The target is a 6-pyruvoyl tetrahydropterin synthase family protein from an unclassified Thiomonas, and the sequence shown may be only one domain of it.

Target sequence: MWKEFSLDSAVRVRRAPQGSAQARLHGQTFRLRLGLSAPLDRVLGWVVDFGDVKTLFRPLFERLDHQPLYEIDGLDDTDTPTLAHWILRACQPQLAAIDAVRLLEADGCGVVAGRAF
Starting binder sequence: SNYFDILVPVEKSELESAAQEALDFFEEHGIEVLSYEESEDGTEITIEIVKYDDGEEDYFDIIVRVKNN

Computed backbone of the complex, before any changes:
């Protein structure tokens, strides 16, 4: 298992029980992995020239990393399942081949949105 | 470093030929293959590669997997 993208962001879960740690504003580190699916010939083309794919994702990562995620429309609650689904939905208009997001917390617990890895 | 998982769905009869085509392609283009792993049930082959891009390392898991239908 190789290293994943790391997000260090500010989160809160408004619907969590009052007084719980998750209901309070706090920092959280996530490990993010993007899953794509495509026919072999398209995948081989990407491997040769992957810079365009990375350029599509860079603005998204910049919106999330070190940012107060609860200020983003659709993320009023920034629990891990909500964030994973939001990331998948944000990616797909950029590249429809993206079909999965794995988002892991520091303890190794996490969520998969979309296709199982 | 950046990490990507890429699924290549194939028919059962195409699993090994698709994986071999990918390996031949990587050799032809000078792309470094780090590992080649077959699943225990014989339904997928994972090829791990690394590509160096502008001082960064990009790692790919290319997962050639038999379609489930």
């Amino acid at each position: 298992m190789w290293k994943e993208f790391s997000l260090d962001s500010a989160v809160r879960v408004r619907r969590a029980p009052q007084g719980s740690a998750q209901a309070r504003l706090h920092g959280q580190t996530f490990r993010l992995r993007l899953g794509l699916s495509a026919p072999l010939d398209r995948v081989l083309g990407w491997v040769v020239d992957f810079g365009d794919v990375k350029t599509l994702f860079r603005p998204l990562f910049e919106r999330l990393d070190h940012q107060p995620l609860y200020e983003i429309d659709g993320l009023d609650d920034t629990d891990t399942p909500t964030l994973a689904h939001w990331i998948l939905r944000a990616c797909q208009p950029q590249l429809a081949a993206i079909d999965a997001v794995r988002l892991l917390e520091a303890d190794g617990c996490g969520v998969v949105a979309g296709r199982a890895f | 470093s950046n990490y990507f998982d890429i699924l290549v769905p194939v028919e059962k009869s195409e699993l090994e030929s698709a994986a071999q085509e990918a390996l031949d392609f990587f050799e032809e283009h000078g792309i470094e293959v780090l590992s080649y792993e077959e699943s225990e049930d014989g339904t997928e082959i994972t090829i791990e590669i690394v590509k160096y891009d502008d001082g960064e390392e990009d790692y790919f898991d290319i997962i050639v997997r038999v379609k489930n239908n």

Every structure and every binding outcome described here is computed by a model, not measured at the bench.

What happens when leucine takes the place of Ile6 and methionine the place of Ala22 in the starting binder? Ile6, on the binder's first strand, sits against the target's Leu36, Val43 and Trp46. Ala22, on the first helix, only grazes the target's Leu40 and Leu44.

The paired swap is predicted to be advantageous, and it becomes the running best. Leu6 keeps the same neighbors, while Met22 now rests firmly on Leu40 and Leu44. The longer nonpolar side chain probably helps the helix, but the two swaps are not tested apart, so neither can claim the gain.

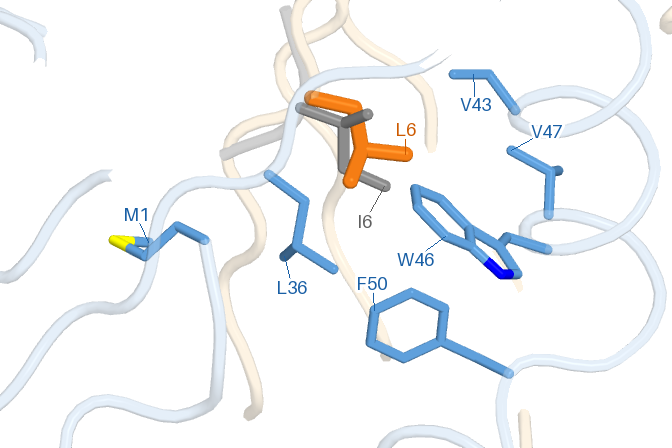
Binder residue 6 with leucine (orange) in place of Ile6 (gray), near the target's Leu36, Val43, Trp46 and Phe50 (blue). Dashes in these pictures mark polar contacts in a single prediction; the description keeps to bonds found in a majority of the models.

Can methionine stand in for Phe60? This binder residue, on the fourth strand, lies against the target's Phe50.

Predicted binding is essentially unchanged, so the running best stays as it is. Met60 still covers Phe50, which suggests that a flexible nonpolar side chain can do the work of an aromatic ring here.

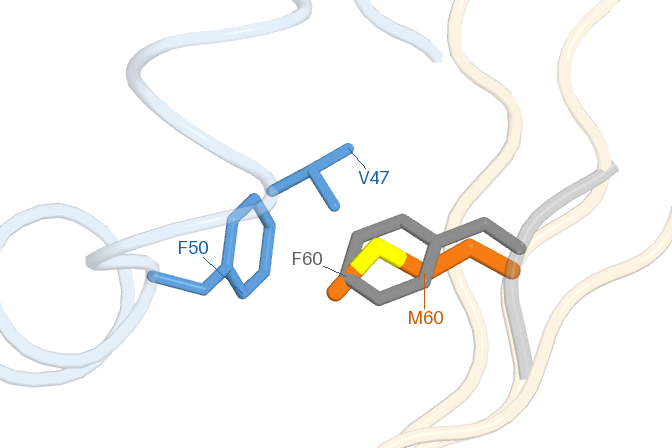
Methionine in place of the binder's Phe60, beside the target's Val47 and Phe50.

What does lysine do in place of Val8? Val8, near the end of the binder's first strand, nestles against the target's Leu40 and Val43.

The swap is predicted to be strongly deleterious, and it is not kept. Lys8 holds no lasting contact with the target, the whole binder settles into a shifted pose, and neighboring Phe4 and Leu6 lose some of their nonpolar contacts. A likely reason is that a charged side chain is a poor match for a greasy patch.

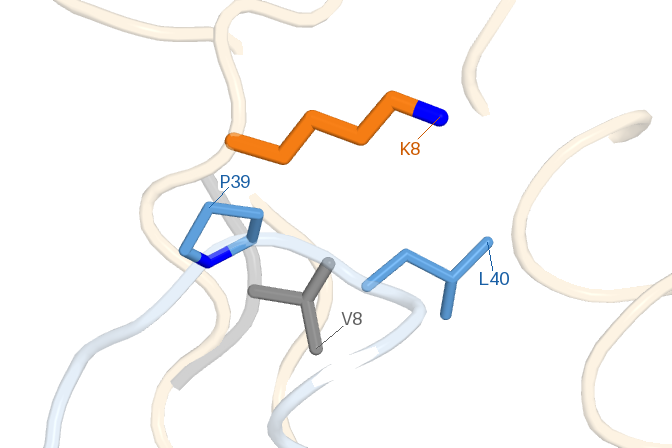
Lysine in place of the binder's Val8, with the old binder laid onto the new pose, near the target's Pro39 and Leu40.

How does the helix respond to isoleucine in place of Ala18 together with glutamine in place of Phe26? Ala18 scarcely meets the target's Leu40, whereas Phe26 rests on the target's Leu44.

The pair is predicted to destabilize the complex, and the running best stands. Ile18 gains a proper contact with Leu40, but Gln26 has no lasting contact with the target. Loss of the aromatic side chain from a nonpolar surface may outweigh the gain at 18, though the pair was not split.

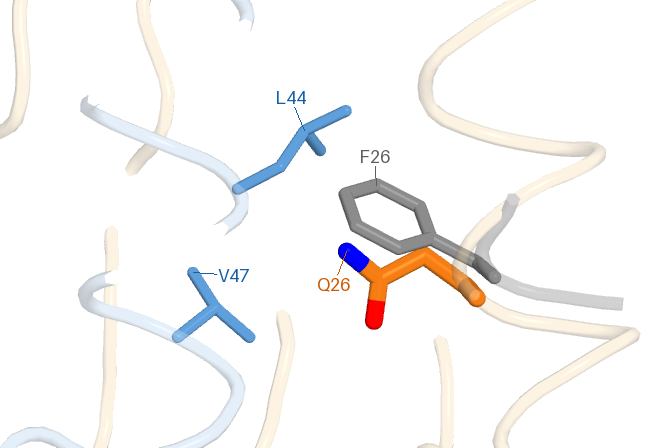
Glutamine in place of the binder's Phe26, near the target's Leu44 and Val47.

Does the binder need Lys51? On the third strand, its side chain hydrogen-bonds to the backbone of the target's Val47 and also lies against that residue.

Alanine in place of Lys51 is predicted to be tolerated, with no real change in either direction, and it is not carried forward. Ala51 only skims Val47 and the side-chain hydrogen bond is gone. Elsewhere, the binder's Glu56 forms a salt bridge with the target's Lys54, which may help make up the difference.

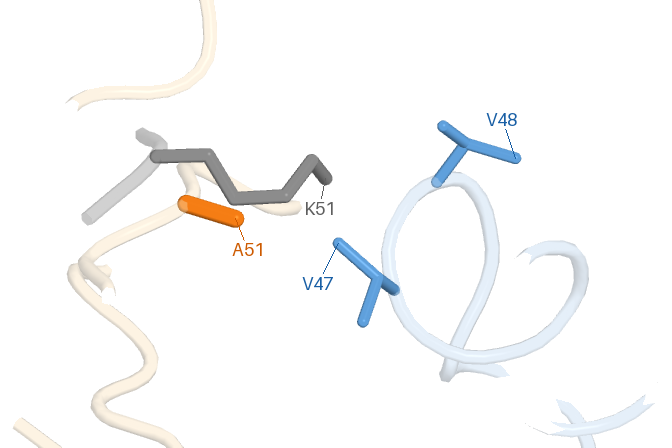
Alanine in place of the binder's Lys51, near the target's Val47 and Val48.

What if Phe25 gives way to lysine? Phe25 sits on the binder's first helix, against the target's Leu44 and Val48.

Predicted affinity is lower, and the swap is dropped. Lys25 still reaches Leu44 but no longer covers Val48. The probable cost is a charged group placed where the target offers nonpolar side chains.

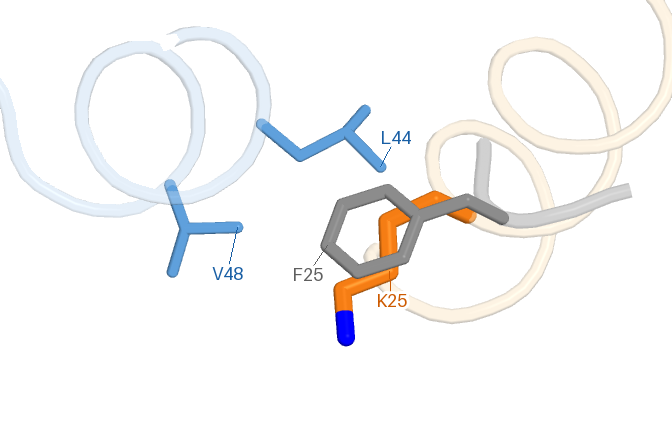
Lysine in place of the binder's Phe25, near the target's Leu44 and Val48.

Is isoleucine as good as Leu7? On the first strand, Leu7 pairs backbone to backbone with the target's Leu36 and Ala38, and its side chain touches the target's Ser37 and Arg115.

The swap is predicted to be damaging, so Leu7 remains. Ile7 keeps the backbone pairing and the contact with Ser37 but loses Arg115. The two side chains are equally nonpolar and equal in atom count, so the difference probably lies in their shape.

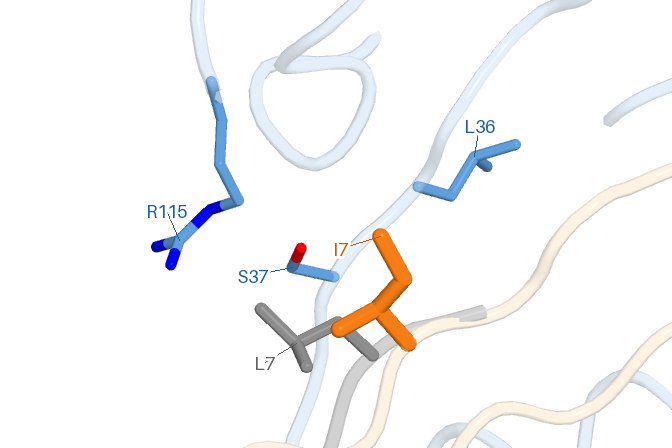
Isoleucine in place of the binder's Leu7, near the target's Leu36, Ser37 and Arg115.

What follows from reversing the charge at Asp5? This first-strand residue pairs through its backbone with the target's Leu36 and lies against the target's Phe117.

Arginine in place of Asp5 is predicted to be deleterious, and the running best does not change. Arg5 keeps both contacts but brings its positive charge close to the target's Arg33 and Arg102. Repulsion between like charges is the likely reason.

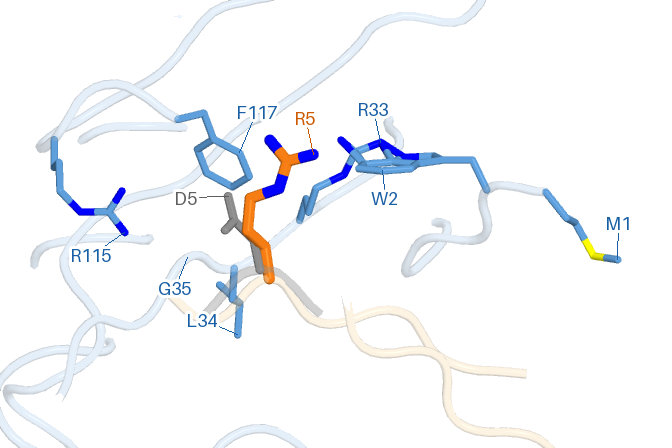
Arginine in place of the binder's Asp5, near the target's Arg33, Leu34, Arg115 and Phe117.

And what if position 5 becomes nonpolar, with leucine in place of Asp5 and tyrosine in place of Glu21? Asp5 has the contacts just described; Glu21, on the first helix, touches the target's Leu40 and sits near the like charge of the target's Asp41.

Predicted binding is reduced, and neither swap is kept. Leu5 holds the backbone pairing and the contact with Phe117, while Tyr21 reaches both Leu40 and Leu44. Because the helix gains contact, the loss may come from removing a negative charge near the target's arginines, but the pair leaves that open.

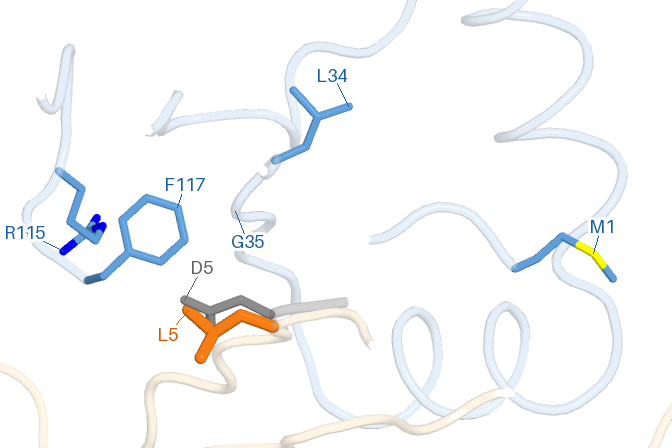
Leucine in place of the binder's Asp5, near the target's Leu34, Gly35, Arg115 and Phe117.

How do lysine in place of Tyr3 and tyrosine in place of Phe60 fare together? Tyr3, on the first strand, pairs through its backbone with the target's Lys3; Phe60 covers the target's Phe50.

This variant is predicted to destabilize the complex, and it is set aside. Tyr60 still covers Phe50. Lys3 of the binder touches the target's Trp2 and Arg33, but its positive charge lies close to that of Arg33, a plausible source of the loss.

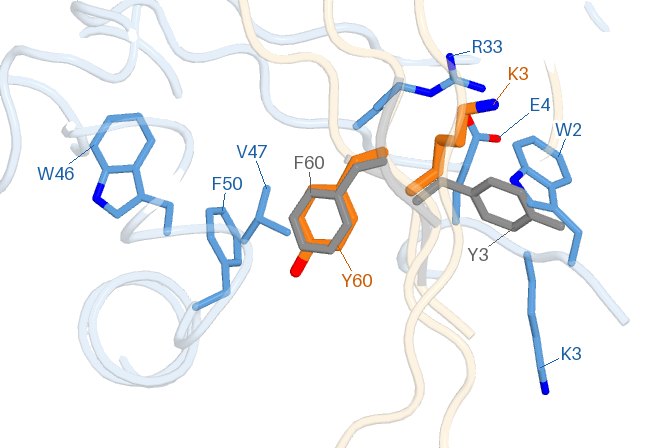
Lysine in place of the binder's Tyr3 and tyrosine in place of its Phe60, near the target's Trp2, Lys3, Arg33 and Phe50.

What does Tyr3 contribute beyond its ring? Phenylalanine in its place removes only the hydroxyl group, from a residue whose steady contact is backbone pairing with the target's Lys3.

The swap is predicted to be neutral, so Tyr3 stays. Phe3 rests on the target's Trp2 instead. The hydroxyl seems to matter little here.

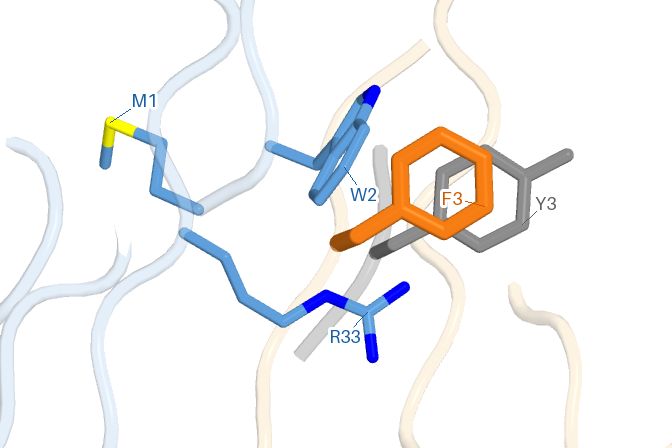
Phenylalanine in place of the binder's Tyr3, near the target's Met1, Trp2 and Arg33.

Does the same phenylalanine in place of Tyr3 behave differently alongside valine in place of Ile62? Ile62, on the fourth strand, just brushes the target's Val43 and Val47.

Predicted affinity is higher, and this variant becomes the running best, carrying both swaps. Phe3 now lies against the target's Lys3, Glu4 and Arg33, while Val62 makes the same slight contacts as Ile62. Since phenylalanine alone changes nothing, the valine or the combination seems to matter, but the contacts do not show how.

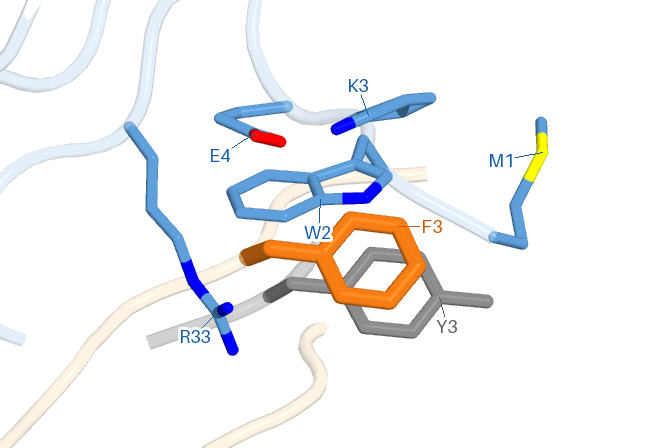
Phenylalanine in place of the binder's Tyr3, near the target's Trp2, Lys3, Glu4 and Arg33.

What if Asp5 loses its charge but keeps its size, with asparagine in its place? In the running best, Asp5 pairs through its backbone with the target's Leu34 and Leu36, forms a salt bridge with the target's Arg115 and touches Phe117.

The swap is predicted to be beneficial, and Asn5 joins the running best. It keeps the backbone pairing and the contact with Phe117, and it hydrogen-bonds to Arg115 through both side chain and backbone. A small polar side chain evidently suits this spot in the model, yet the contacts alone do not explain why it should surpass a salt bridge.

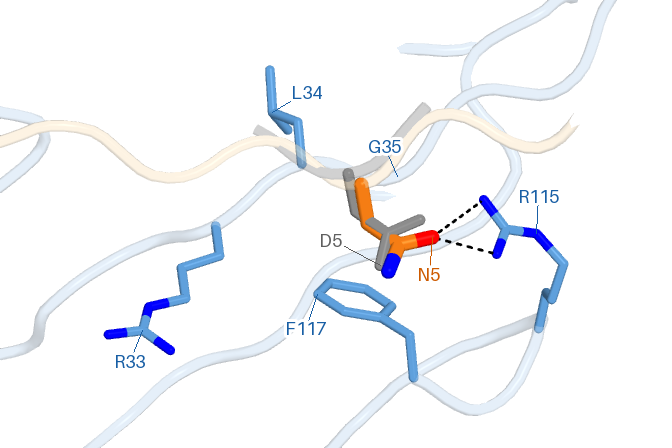
Asparagine in place of the binder's Asp5, near the target's Arg33, Leu34, Arg115 and Phe117.

Can methionine replace Phe3 while arginine replaces Lys51? Phe3 leans on the target's Arg33; the side chain of Lys51 hydrogen-bonds to the backbone of the target's Val47 and Val48.

Predicted binding is unchanged, and the running best stands. Met3 touches the target's Glu4, Phe5 and Arg33, and Arg51 keeps the hydrogen bonds of Lys51. Both swaps preserve the general character of the side chain, which fits the flat result.

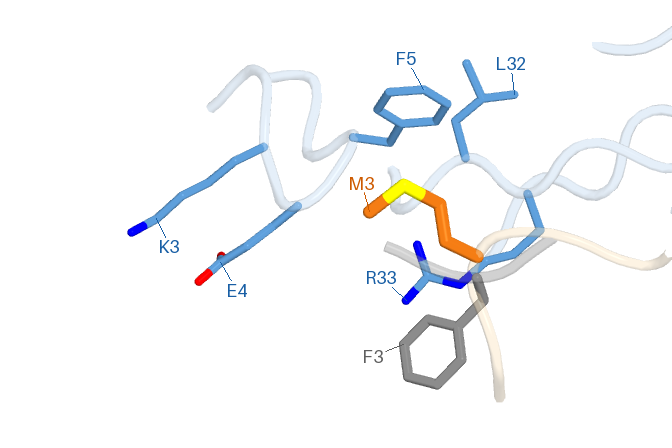
Methionine in place of the binder's Phe3, near the target's Glu4, Phe5 and Arg33.

Would a purely nonpolar side chain serve in place of Asn5? Isoleucine tests this where Asn5 hydrogen-bonds to the target's Arg115 and touches Phe117.

The swap is predicted to be strongly damaging, and Asn5 is kept. Ile5 retains the backbone pairing with Leu34 and Leu36 and the contact with Phe117, but every hydrogen bond to Arg115 disappears. Isoleucine's side chain cannot form one, which is the likely reason.

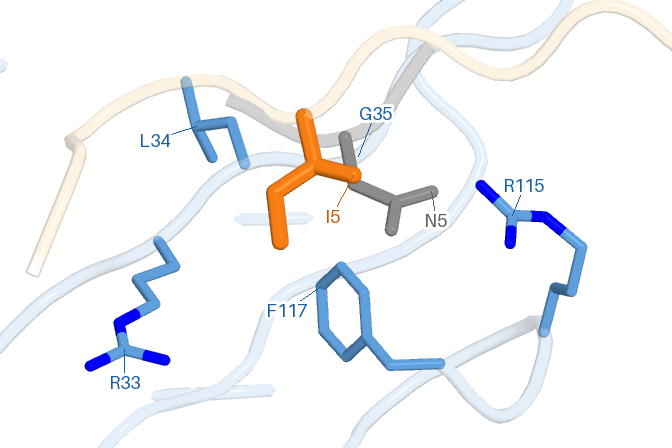
Isoleucine in place of the binder's Asn5, near the target's Arg33, Leu34, Arg115 and Phe117.

What do glutamine in place of Phe3 and tryptophan in place of Leu7 do together? Phe3 touches the target's Arg33, and Leu7 touches Ser37 and Arg115 beside its backbone pairing.

The pair is predicted to be deleterious and goes no further. Gln3 hydrogen-bonds to Arg33, and Trp7 spreads over many target residues, including Asp99, Ala100 and Phe117. Even so, Asn5 loses its backbone hydrogen bond to Arg115. The bulky tryptophan may disturb its surroundings, though neither swap can be blamed alone.

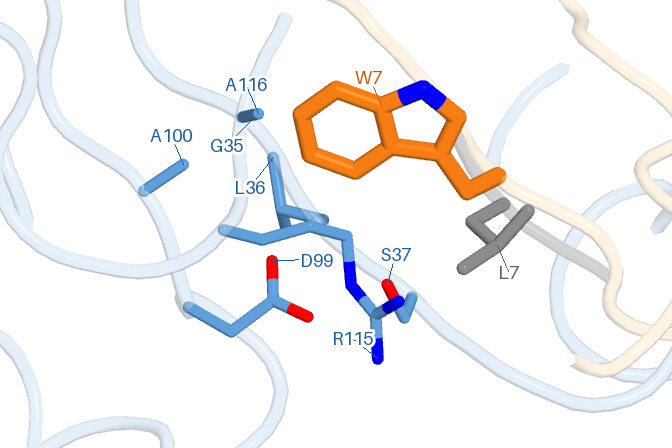
Tryptophan in place of the binder's Leu7, near the target's Ser37, Asp99, Ala100 and Arg115.

Can an aromatic residue with a hydroxyl work at position 5, here with tyrosine in place of Asn5 and methionine in place of Val8? Asn5 holds the target's Arg115 and Phe117, and Val8 fits against Leu40 and Val43.

Predicted affinity is much lower, so both original residues remain. Tyr5 hydrogen-bonds to the target's Arg33 but no longer to Arg115, and Met8 keeps Leu40 but not Val43. Tyrosine's greater size may be unwelcome at position 5, but the share of each swap is unknown.

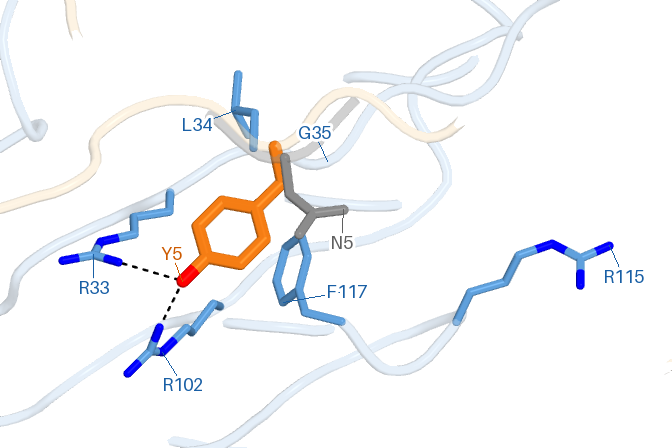
Tyrosine in place of the binder's Asn5, near the target's Arg33, Arg102, Arg115 and Phe117.

What becomes of the complex with lysine in place of Asn5 and leucine in place of Asp58? Asn5 keeps the contacts above, while Asp58, on the fourth strand, forms a salt bridge with the target's Lys54.

The variant is predicted to destabilize the complex severely, and it is rejected. Lys5 loses the hydrogen bonds to Arg115, and Leu58 has no lasting contact with the target. Both swaps remove favorable polar contacts, so the loss may be shared.

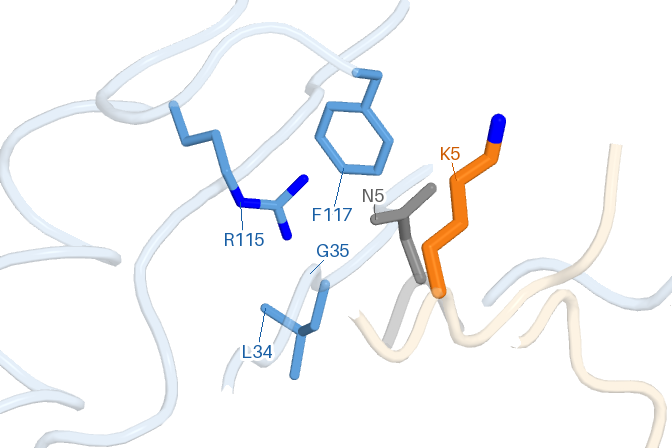
Lysine in place of the binder's Asn5, near the target's Leu34, Gly35, Arg115 and Phe117.

Is there room for tryptophan in place of Leu6? Leu6 faces the target's Leu36 and Val43.

The swap is predicted to be highly damaging, and Leu6 stays. Trp6 actually touches more of the target, adding Trp46 and Phe50, but Asn2 loses its side-chain hydrogen bond to the backbone of the target's Phe5, and Phe4 loses its contact with Lys54. The large ring system is probably too bulky for this site.

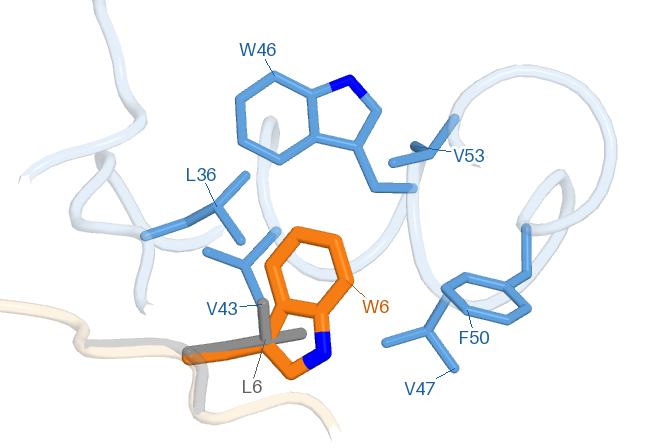
Tryptophan in place of the binder's Leu6, near the target's Leu36, Val43, Trp46 and Phe50.

Which binder is the overall best? It is the one with Phe3, Asn5, Leu6, Met22 and Val62, and its predicted affinity is far higher than that of the starting design.

Overall best binder sequence: SNFFNLLVPVEKSELESAAQEMLDFFEEHGIEVLSYEESEDGTEITIEIVKYDDGEEDYFDVIVRVKNN

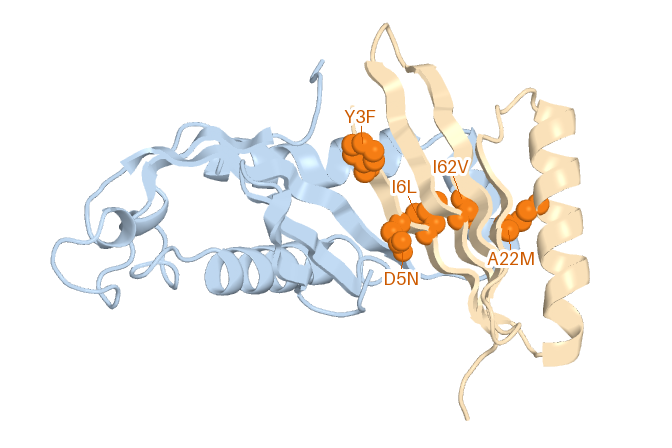
The whole final complex, with the target in pale blue, the binder in pale orange and the side chains that differ from the start as orange spheres.

What, then, does this target want from a binder? The predictions favor a first strand that pairs with the target's edge around Leu34, Leu36 and Ala38, and a helix that covers its nonpolar surface.

On that strand, position 5 is the most exacting: a small polar side chain that hydrogen-bonds to the target's Arg115 is favored, with asparagine ahead of aspartate. Positive, nonpolar and large aromatic replacements all fare worse, although some were tested alongside other swaps. Positions 6, 7 and 8 favor nonpolar side chains of moderate size. Leucine suits 6 and 7, and valine suits 8; tryptophan at 6 and lysine at 8 are best avoided. Position 3 is more forgiving, accepting tyrosine, phenylalanine and probably methionine, while lysine there looks risky beside Arg33.

On the helix, phenylalanine at 25 and, less certainly, at 26 suits the target's Leu44, Val47 and Val48, and methionine at 22 appears in the variant that improves on the start. Position 60 needs a nonpolar side chain over Phe50, but not necessarily an aromatic one. Lys51 appears dispensable. Acidic residues facing Lys54, such as Asp58, seem worth keeping, though that has not been tested in isolation.

The broader lesson is that more contact does not guarantee better predicted binding: tryptophan at position 6 touches more of the target and still fares far worse. Fit, and charge matched to the neighbors, appear to count for more.